# Substitutions in a nanobody modelled against a deazaflavin-dependent oxidoreductase

The target is a deazaflavin-dependent oxidoreductase of the nitroreductase family, from Actinomycetota.

Target sequence: MPPWAVGTVQGVDDRLVTRLAATRTIEITTIGRRSGQSVRIEIWWFHFENRFIITGTPGRRGWLANLRAEPRMTVHALGQDLPASARLVTDRAFRRRFFTQPNAEVGWYLSQSSLDELVDTAPMIEALLTT

Starting nanobody, numbered sequentially along the chain: DVQLVESGGGSVQAGGSLRLSCAASGKTSSLIAMGWFRQAPGKEREGVAAGNLYKGDTYYADSVKGRFTVSLDNAENTVYLQMNSLKPEDTALYYCAAVDAALRGKRPGGPVDYWGQGTQVTVSS

Structure prediction before any mutation:
């Protein structure tokens, strides 16, 4: 097996993942739940415990409603359009670790909502990059 | 609409201090949080400090804890950043940011609803 083939066996290249992990502000495209049309939005994501996490403050979120109806989405980052699938993140222990990480941007969620409210009710998905 | 205007930037030698101010104007009655981001040349904008206007809770980047203090005057819708023991790596364009409770659940994207235009801080060695 040539050395250059190893990085392509398991999907997304590890070097790309490293570059993506350094980004915060991305865009995602979802399928509108009511319209059926593509909806492209700017959003934050976080690379945390080897997962790409998209979250928000508690409340209704159009992007979450869209992803619940159609979990396939596109991540737009580093000038690339990356196919992905959304998976709900419901494990409370993971959610607590996420909102308590030493990260000032995470503090902006805590500036608006208590930790317990975020752990219990914040919308949270993992973006699973697919190839 | 809300407008954020930063002031207090400037140049200072390492070890020095600066105090930034940001005043919010317009439809400010539903603002609940204000704070600061910064962007150094060639880097992505990063969070520095944030505060809740009513409960007073504050949050800091690890790189600035103990050196920077965010404070808020909710009656004036103003946030301050006291920056002590400044280092050359604190050199950046500093942006005020604010969160509007009325927009909760209505906008996509991250948790920040309004951005200022930035004020430059330059720390020379």
């Amino acid at each position: 097996m040539p050395p250059w083939a190893v990085g392509t066996v398991q999907g997304v290249d590890d070097r790309l993942v490293t570059r993506l992990a350094a980004t915060r502000t991305i865009e995602i495209t979802t399928i509108g739940r009511r319209s059926g049309q593509s909806v492209r939005i700017e959003i934050w994501w976080f690379h945390f415990e080897n997962r790409f996490i998209i979250t928000g403050t508690p409340g209704r979120r159009g992007w979450l409603a869209n992803l619940r109806a159609e979990p396939r989405m596109t991540v737009h980052a580093l000038g690339q359009d990356l196919p992905a699938s959304a998976r709900l993140v419901t494990d409370r222990a993971f959610r607590r670790r996420f909102f308590t990480q030493p990260n000032a941007e995470v503090g902006w969620y805590l500036s608006q909502s208590s930790l317990d409210e975020l752990v219990d009710t914040a919308p949270m998905i993992e973006a699973l990059l697919t190839t | 609409d809300v407008q954020l205007v930063e002031s207090g930037g400037g140049s200072v030698q390492a070890g020095g201090s600066l105090r930034l101010s940001c005043a919010a104007s317009g439809k400010t009655s539903s603002l609940i949080a204000m704070g600061w981001f910064r962007q150094a040349p060639g880097k992505e904008r990063e969070g520095v400090a944030a505060g809740n206007l009513y409960k007073g809770d504050t949050y800091y980047a690890d790189s600035v804890k103990g050196r920077f203090t965010v404070s808020l005057d909710n009656a004036e819708n103003t946030v301050y950043l006291q920056m002590n023991s400044l280092k050359p790596e604190d050199t950046a364009l500093y942006y005020c940011a604010a969160v509007d409770a009325a927009l909760r659940g209505k906008r996509p994207g991250g948790p920040v609803d309004y951005w200022g235009q930035g004020t430059q801080v330059t720390v020379s060695s």

All structures and binding effects described here are computed predictions, not experimental measurements.

## 1. G35->I/G109->I

In the starting design, the first template, binder G35 in CDR1 grazes target W108, and binder G109 in CDR3 forms a backbone-to-backbone hydrogen bond with target E42. Predicted affinity worsens sharply with G35->I/G109->I. The variant has no reliable pose. A branched side chain may crowd either glycine site, but this step cannot separate the two.

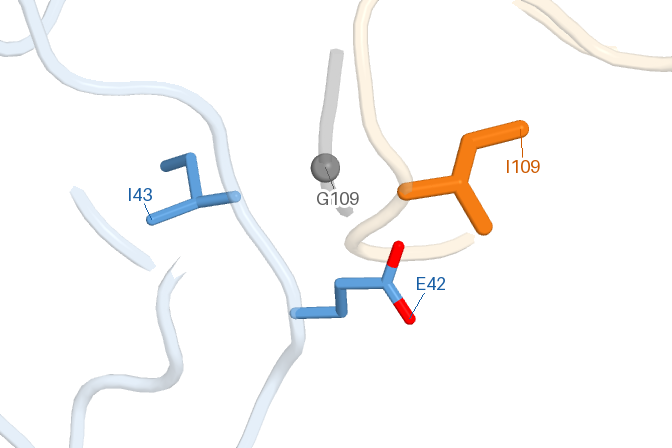
G109->I is overlaid on the template's pose near target E42 and I43, with the old residue gray, the new one orange and target residues blue. Each close-up shows one of several predicted models, with close polar atoms joined by dashes; the description keeps to bonds found in a majority of the models.

## 2. A50->F/G109->Y

Binder A50 in CDR2 rests against target W108, while G109 bonds to the backbone of target E42. For predicted binding, A50->F/G109->Y is beneficial, and the variant becomes the template. F50 contacts target A104, G107 and W108. Binder Y109 only brushes target E42, and binder P111 loses contact with target Y109. Wider coverage of the target helix may help, although neither substitution can be credited alone.

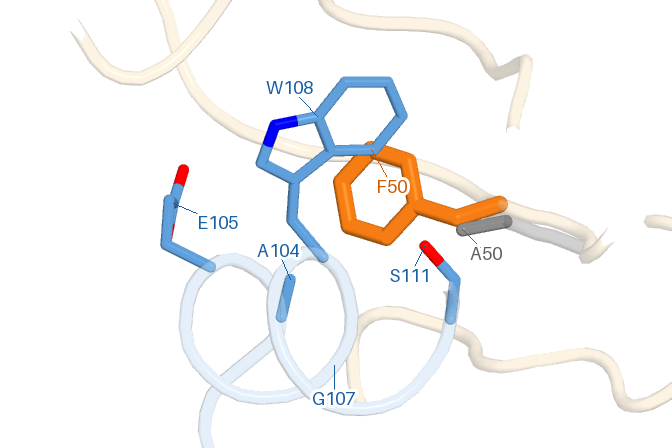
A50->F is shown with target A104, E105, G107, W108 and S111.

## 3. R104->Q/V112->W

Both positions lie in CDR3. Binder R104 hydrogen-bonds to the backbone of target P58 and lies against G59 and R61 in the same loop, while binder V112 contacts target W108. The pair is predicted to hurt binding badly. No dependable pose emerges. Glutamine lacks arginine's reach and tryptophan may be too bulky beside target W108, so either could be responsible.

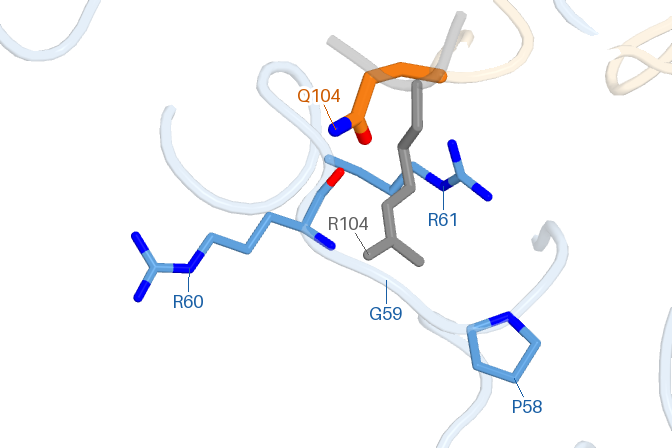
R104->Q is overlaid on the template's pose near target P58, G59, R60 and R61.

## 4. I32->W/N52->H

Binder I32 in CDR1 sits against target Q112, and N52 in CDR2 hydrogen-bonds to the backbone of target S111. If I32->W/N52->H is introduced, binding is expected to weaken. W32 scarcely reaches target Q112, which H52 now contacts in place of the bond to S111. Binder A33 also loses target S111, although P111 gains target I43. The larger rings probably disturb the fit around the end of the target helix.

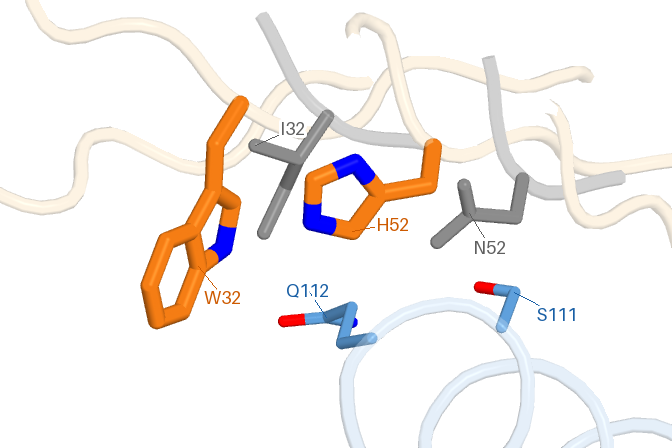
I32->W/N52->H is shown with target S111 and Q112.

## 5. G35->I

This step changes only binder G35, which has marginal contact with target W108. The mutant is predicted to bind far less avidly than the template. Its pose is unresolved, suggesting too little room for isoleucine beside the tryptophan or within the nanobody itself. This substitution could be enough to explain step 1.

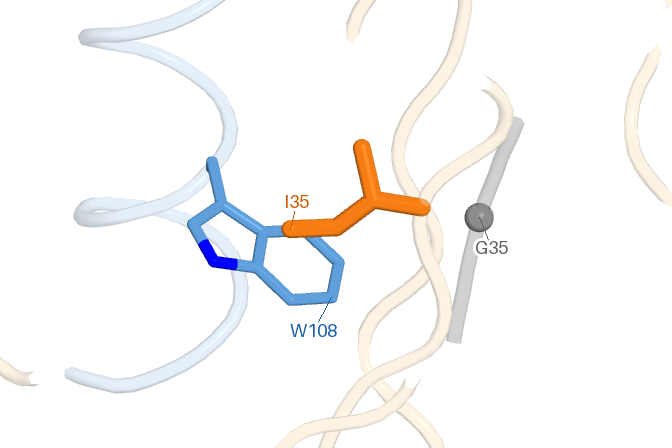
G35->I is overlaid on the template's pose near target W108.

## 6. G110->E

Binder G110 in CDR3 lightly touches target E42. With G110->E, the modelled interaction is undermined. E110 makes similarly faint contact, so the contacts offer no clear explanation. The loop may need glycine's flexibility, and a carboxylate near target E42 could add repulsion.

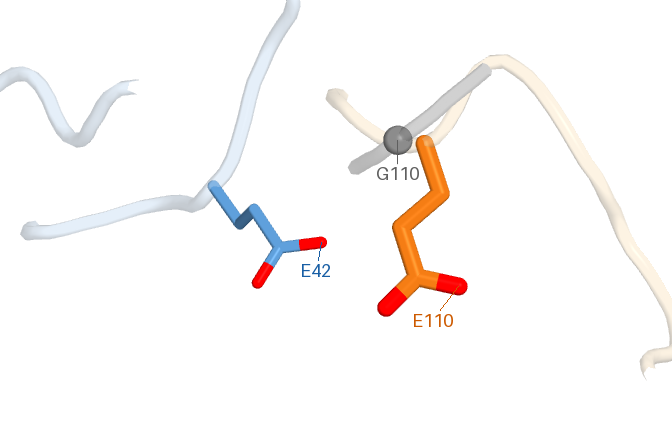
G110->E is shown with target E42.

## 7. F50->P/A98->F

Binder F50 covers target A104, G107 and W108, and A98 in CDR3 grazes target W108. Computed affinity falls steeply with F50->P/A98->F. P50 keeps target A104 and W108 but not G107, and F98 gains nothing. Binder N52 settles against target S111, while I32 and A33 lose target Q112 and S111, respectively. Proline may distort the CDR2 strand, or the added ring may displace CDR1.

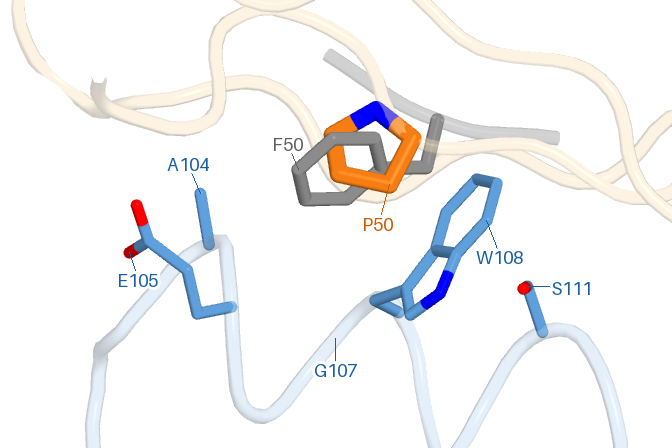
F50->P is shown with target A104, E105, G107, W108 and S111.

## 8. R104->L

Binder R104 bonds to the backbone of target P58 and contacts G59 and R61 beside it. As far as predicted binding goes, R104->L is detrimental. L104 only skims target T57 and R61, and renewed contact between binder P111 and target Y109 does not compensate. The likely cost is that a shorter, nonpolar side chain cannot hydrogen-bond to this loop.

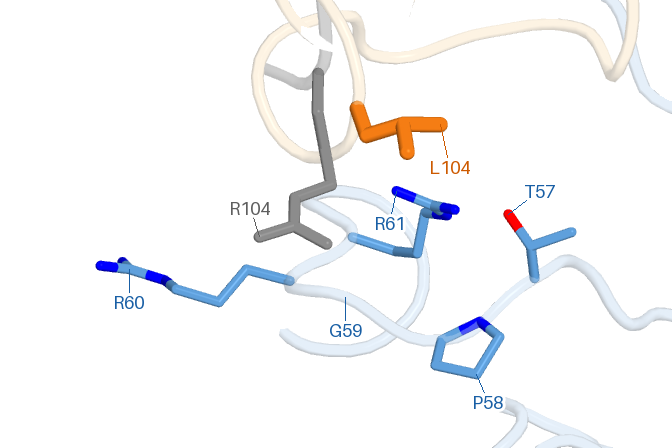
R104->L is shown with target T57, P58, G59, R60 and R61.

## 9. M34->Q

Binder M34 in CDR1 makes little contact with target W108. The substitution hurts predicted binding. Q34 is equally peripheral, leaving no interface change to account for the result. This position usually faces the nanobody core, where a polar amide may fit less well than methionine.

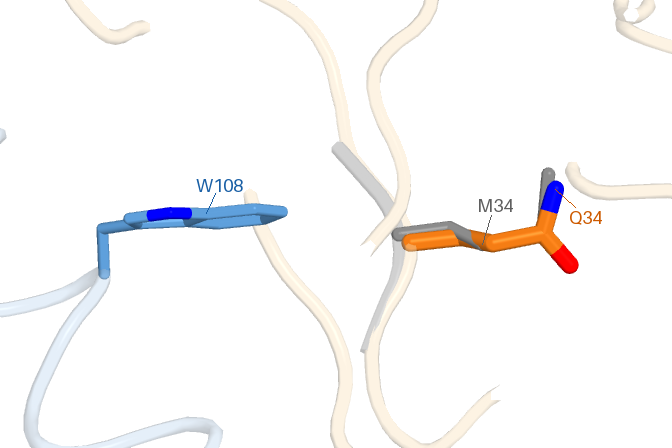
M34->Q is shown with target W108.

## 10. R104->K/G110->L

Binder R104 engages the target loop at P58, G59 and R61, while G110 brushes target E42. Introducing R104->K/G110->L is expected to weaken binding. K104 trades the loop for a salt bridge with target E117. L110 lies against target E42, I43 and W44, and binder P111 regains target Y109. Losing arginine's loop contacts or glycine's flexibility may outweigh these additions.

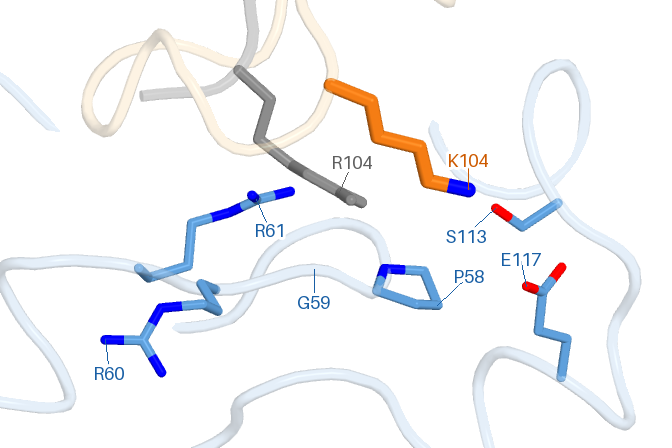
R104->K is shown with target P58, G59, R60, R61, S113 and E117.

## 11. G35->R

The template retains binder G35, at the edge of target W108. The G35->R mutant should, by prediction, bind much less avidly. As with isoleucine, no trustworthy pose is found. Similar results for a branched hydrophobic residue and a long charged one point to a shortage of space.

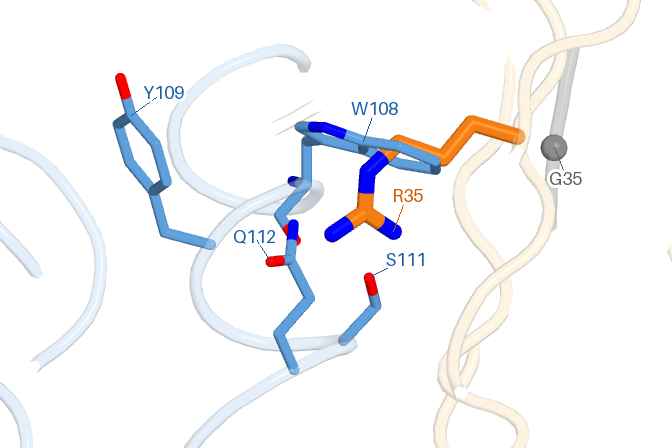
G35->R is overlaid on the template's pose near target W108, Y109, S111 and Q112.

## 12. F50->T

Binder F50 lies across target A104, G107 and W108. With F50->T, the predicted interaction is reinforced, and this variant becomes the template, retaining Y109. T50 keeps contact with target W108 and hydrogen-bonds to target S111. That serine also gains a hydrogen bond from the backbone of binder G51 and closer contact with binder N52. The smaller, hydroxyl-bearing side chain appears to let CDR2 settle against the helix, which seems worth more than aromatic coverage.

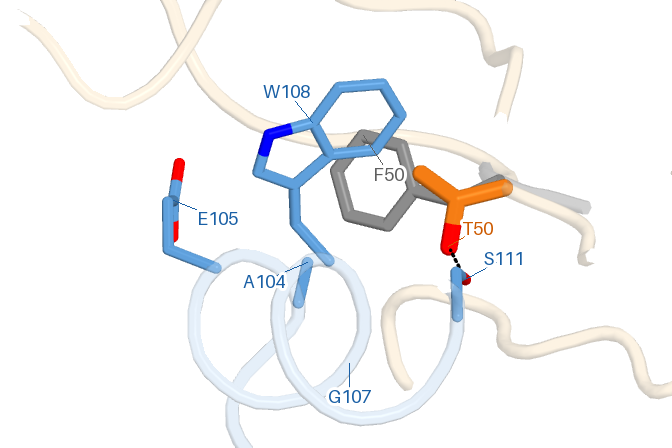
F50->T is shown with target A104, E105, G107, W108 and S111.

## 13. P111->V

Binder P111 in CDR3 rests on target W44, and its backbone hydrogen-bonds to target W108. Predicted affinity worsens with P111->V. Valine preserves both interactions, but binder Y59 loses its hydrogen bond to the backbone of target L110. Proline's rigidity may help set the orientation of the wider interface.

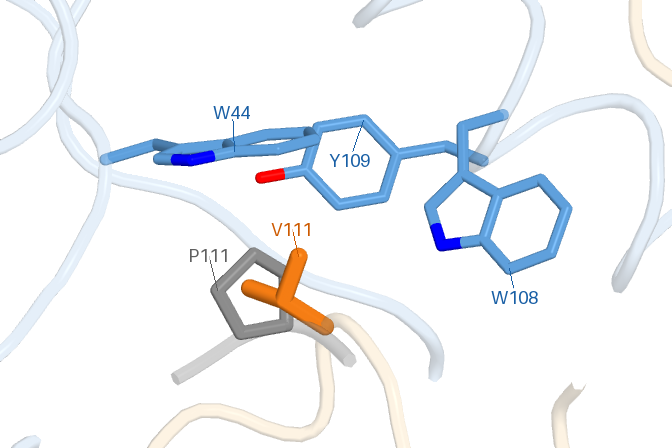
P111->V is shown with target W44, W108 and Y109.

## 14. A98->L/R104->I

Binder A98 grazes target W108. In this template, binder R104 hydrogen-bonds to target T57 and sits near the similarly charged target R61. For modelled binding, A98->L/R104->I is strongly detrimental. The variant cannot be placed with confidence. Crowding at position 98 and loss of the hydrogen bond at 104 are both plausible, consistent with steps 7 and 8.

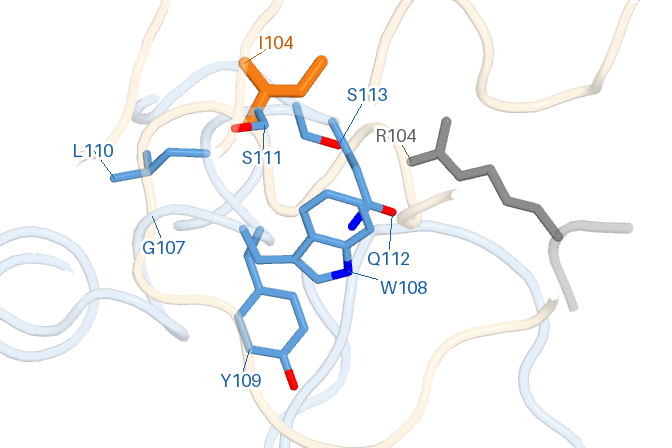
R104->I is overlaid on the template's pose, with target residues G107 through S113 drawn.

## 15. Y109->G

Binder Y109 now lies against target I41. Restoring the original glycine is predicted to hurt binding. G109 only skims target E42 and I43, and relief of the charge proximity between binder R104 and target R61 does not offset the loss. Tyrosine therefore contributes in this template, probably by covering the hydrophobic I41 side chain.

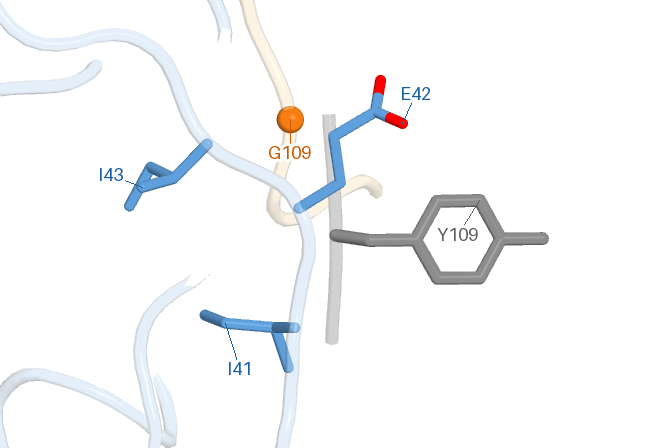
Y109->G is shown with target I41, E42 and I43.

## Final design and target preferences

The best design is the template from step 12, which carries A50->T/G109->Y. It has a confidently modelled interface and is predicted to bind far better than the starting nanobody.

Final sequence: DVQLVESGGGSVQAGGSLRLSCAASGKTSSLIAMGWFRQAPGKEREGVATGNLYKGDTYYADSVKGRFTVSLDNAENTVYLQMNSLKPEDTALYYCAAVDAALRGKRPYGPVDYWGQGTQVTVSS

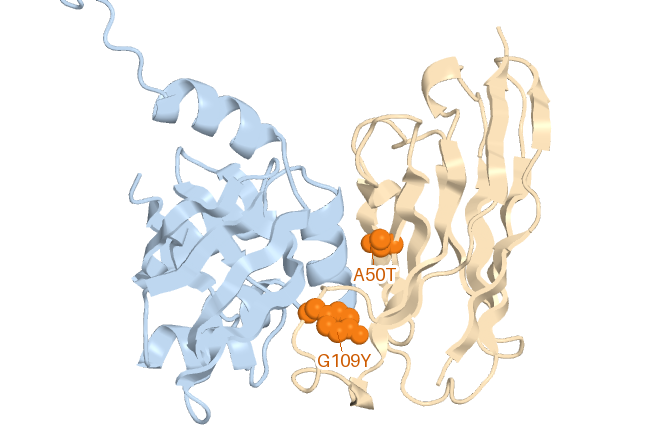
The final complex is shown with the target pale blue, the binder pale orange and side chains that differ from the start as orange spheres.

The predictions favor a close fit around target W108, supplied by binder F37 and the compact side chains of A33, T50, A97, V99 and V112. Along the same helix, they favor hydrogen-bonding partners: binder T50, N52 and the G51 backbone for target S111, and binder Y59 for the backbone of target L110. Framework E44 and G47 of the binder, never varied here, bond to target R24 and T25 and to target E105, respectively.

In CDR3, the preferred residues are tyrosine at 109 against target I41, glycine at 110 bonding to the backbone of target E42, proline at 111 against target W44, and a long, hydrogen-bonding arginine at 104 reaching the loop around target T57.

The predictions argue most strongly against adding a side chain at binder G35, and also against a polar replacement for binder M34. Extra bulk at binder positions 32, 52, 98 and 112, or proline at 50, looks unfavorable too, although these were tested only in pairs.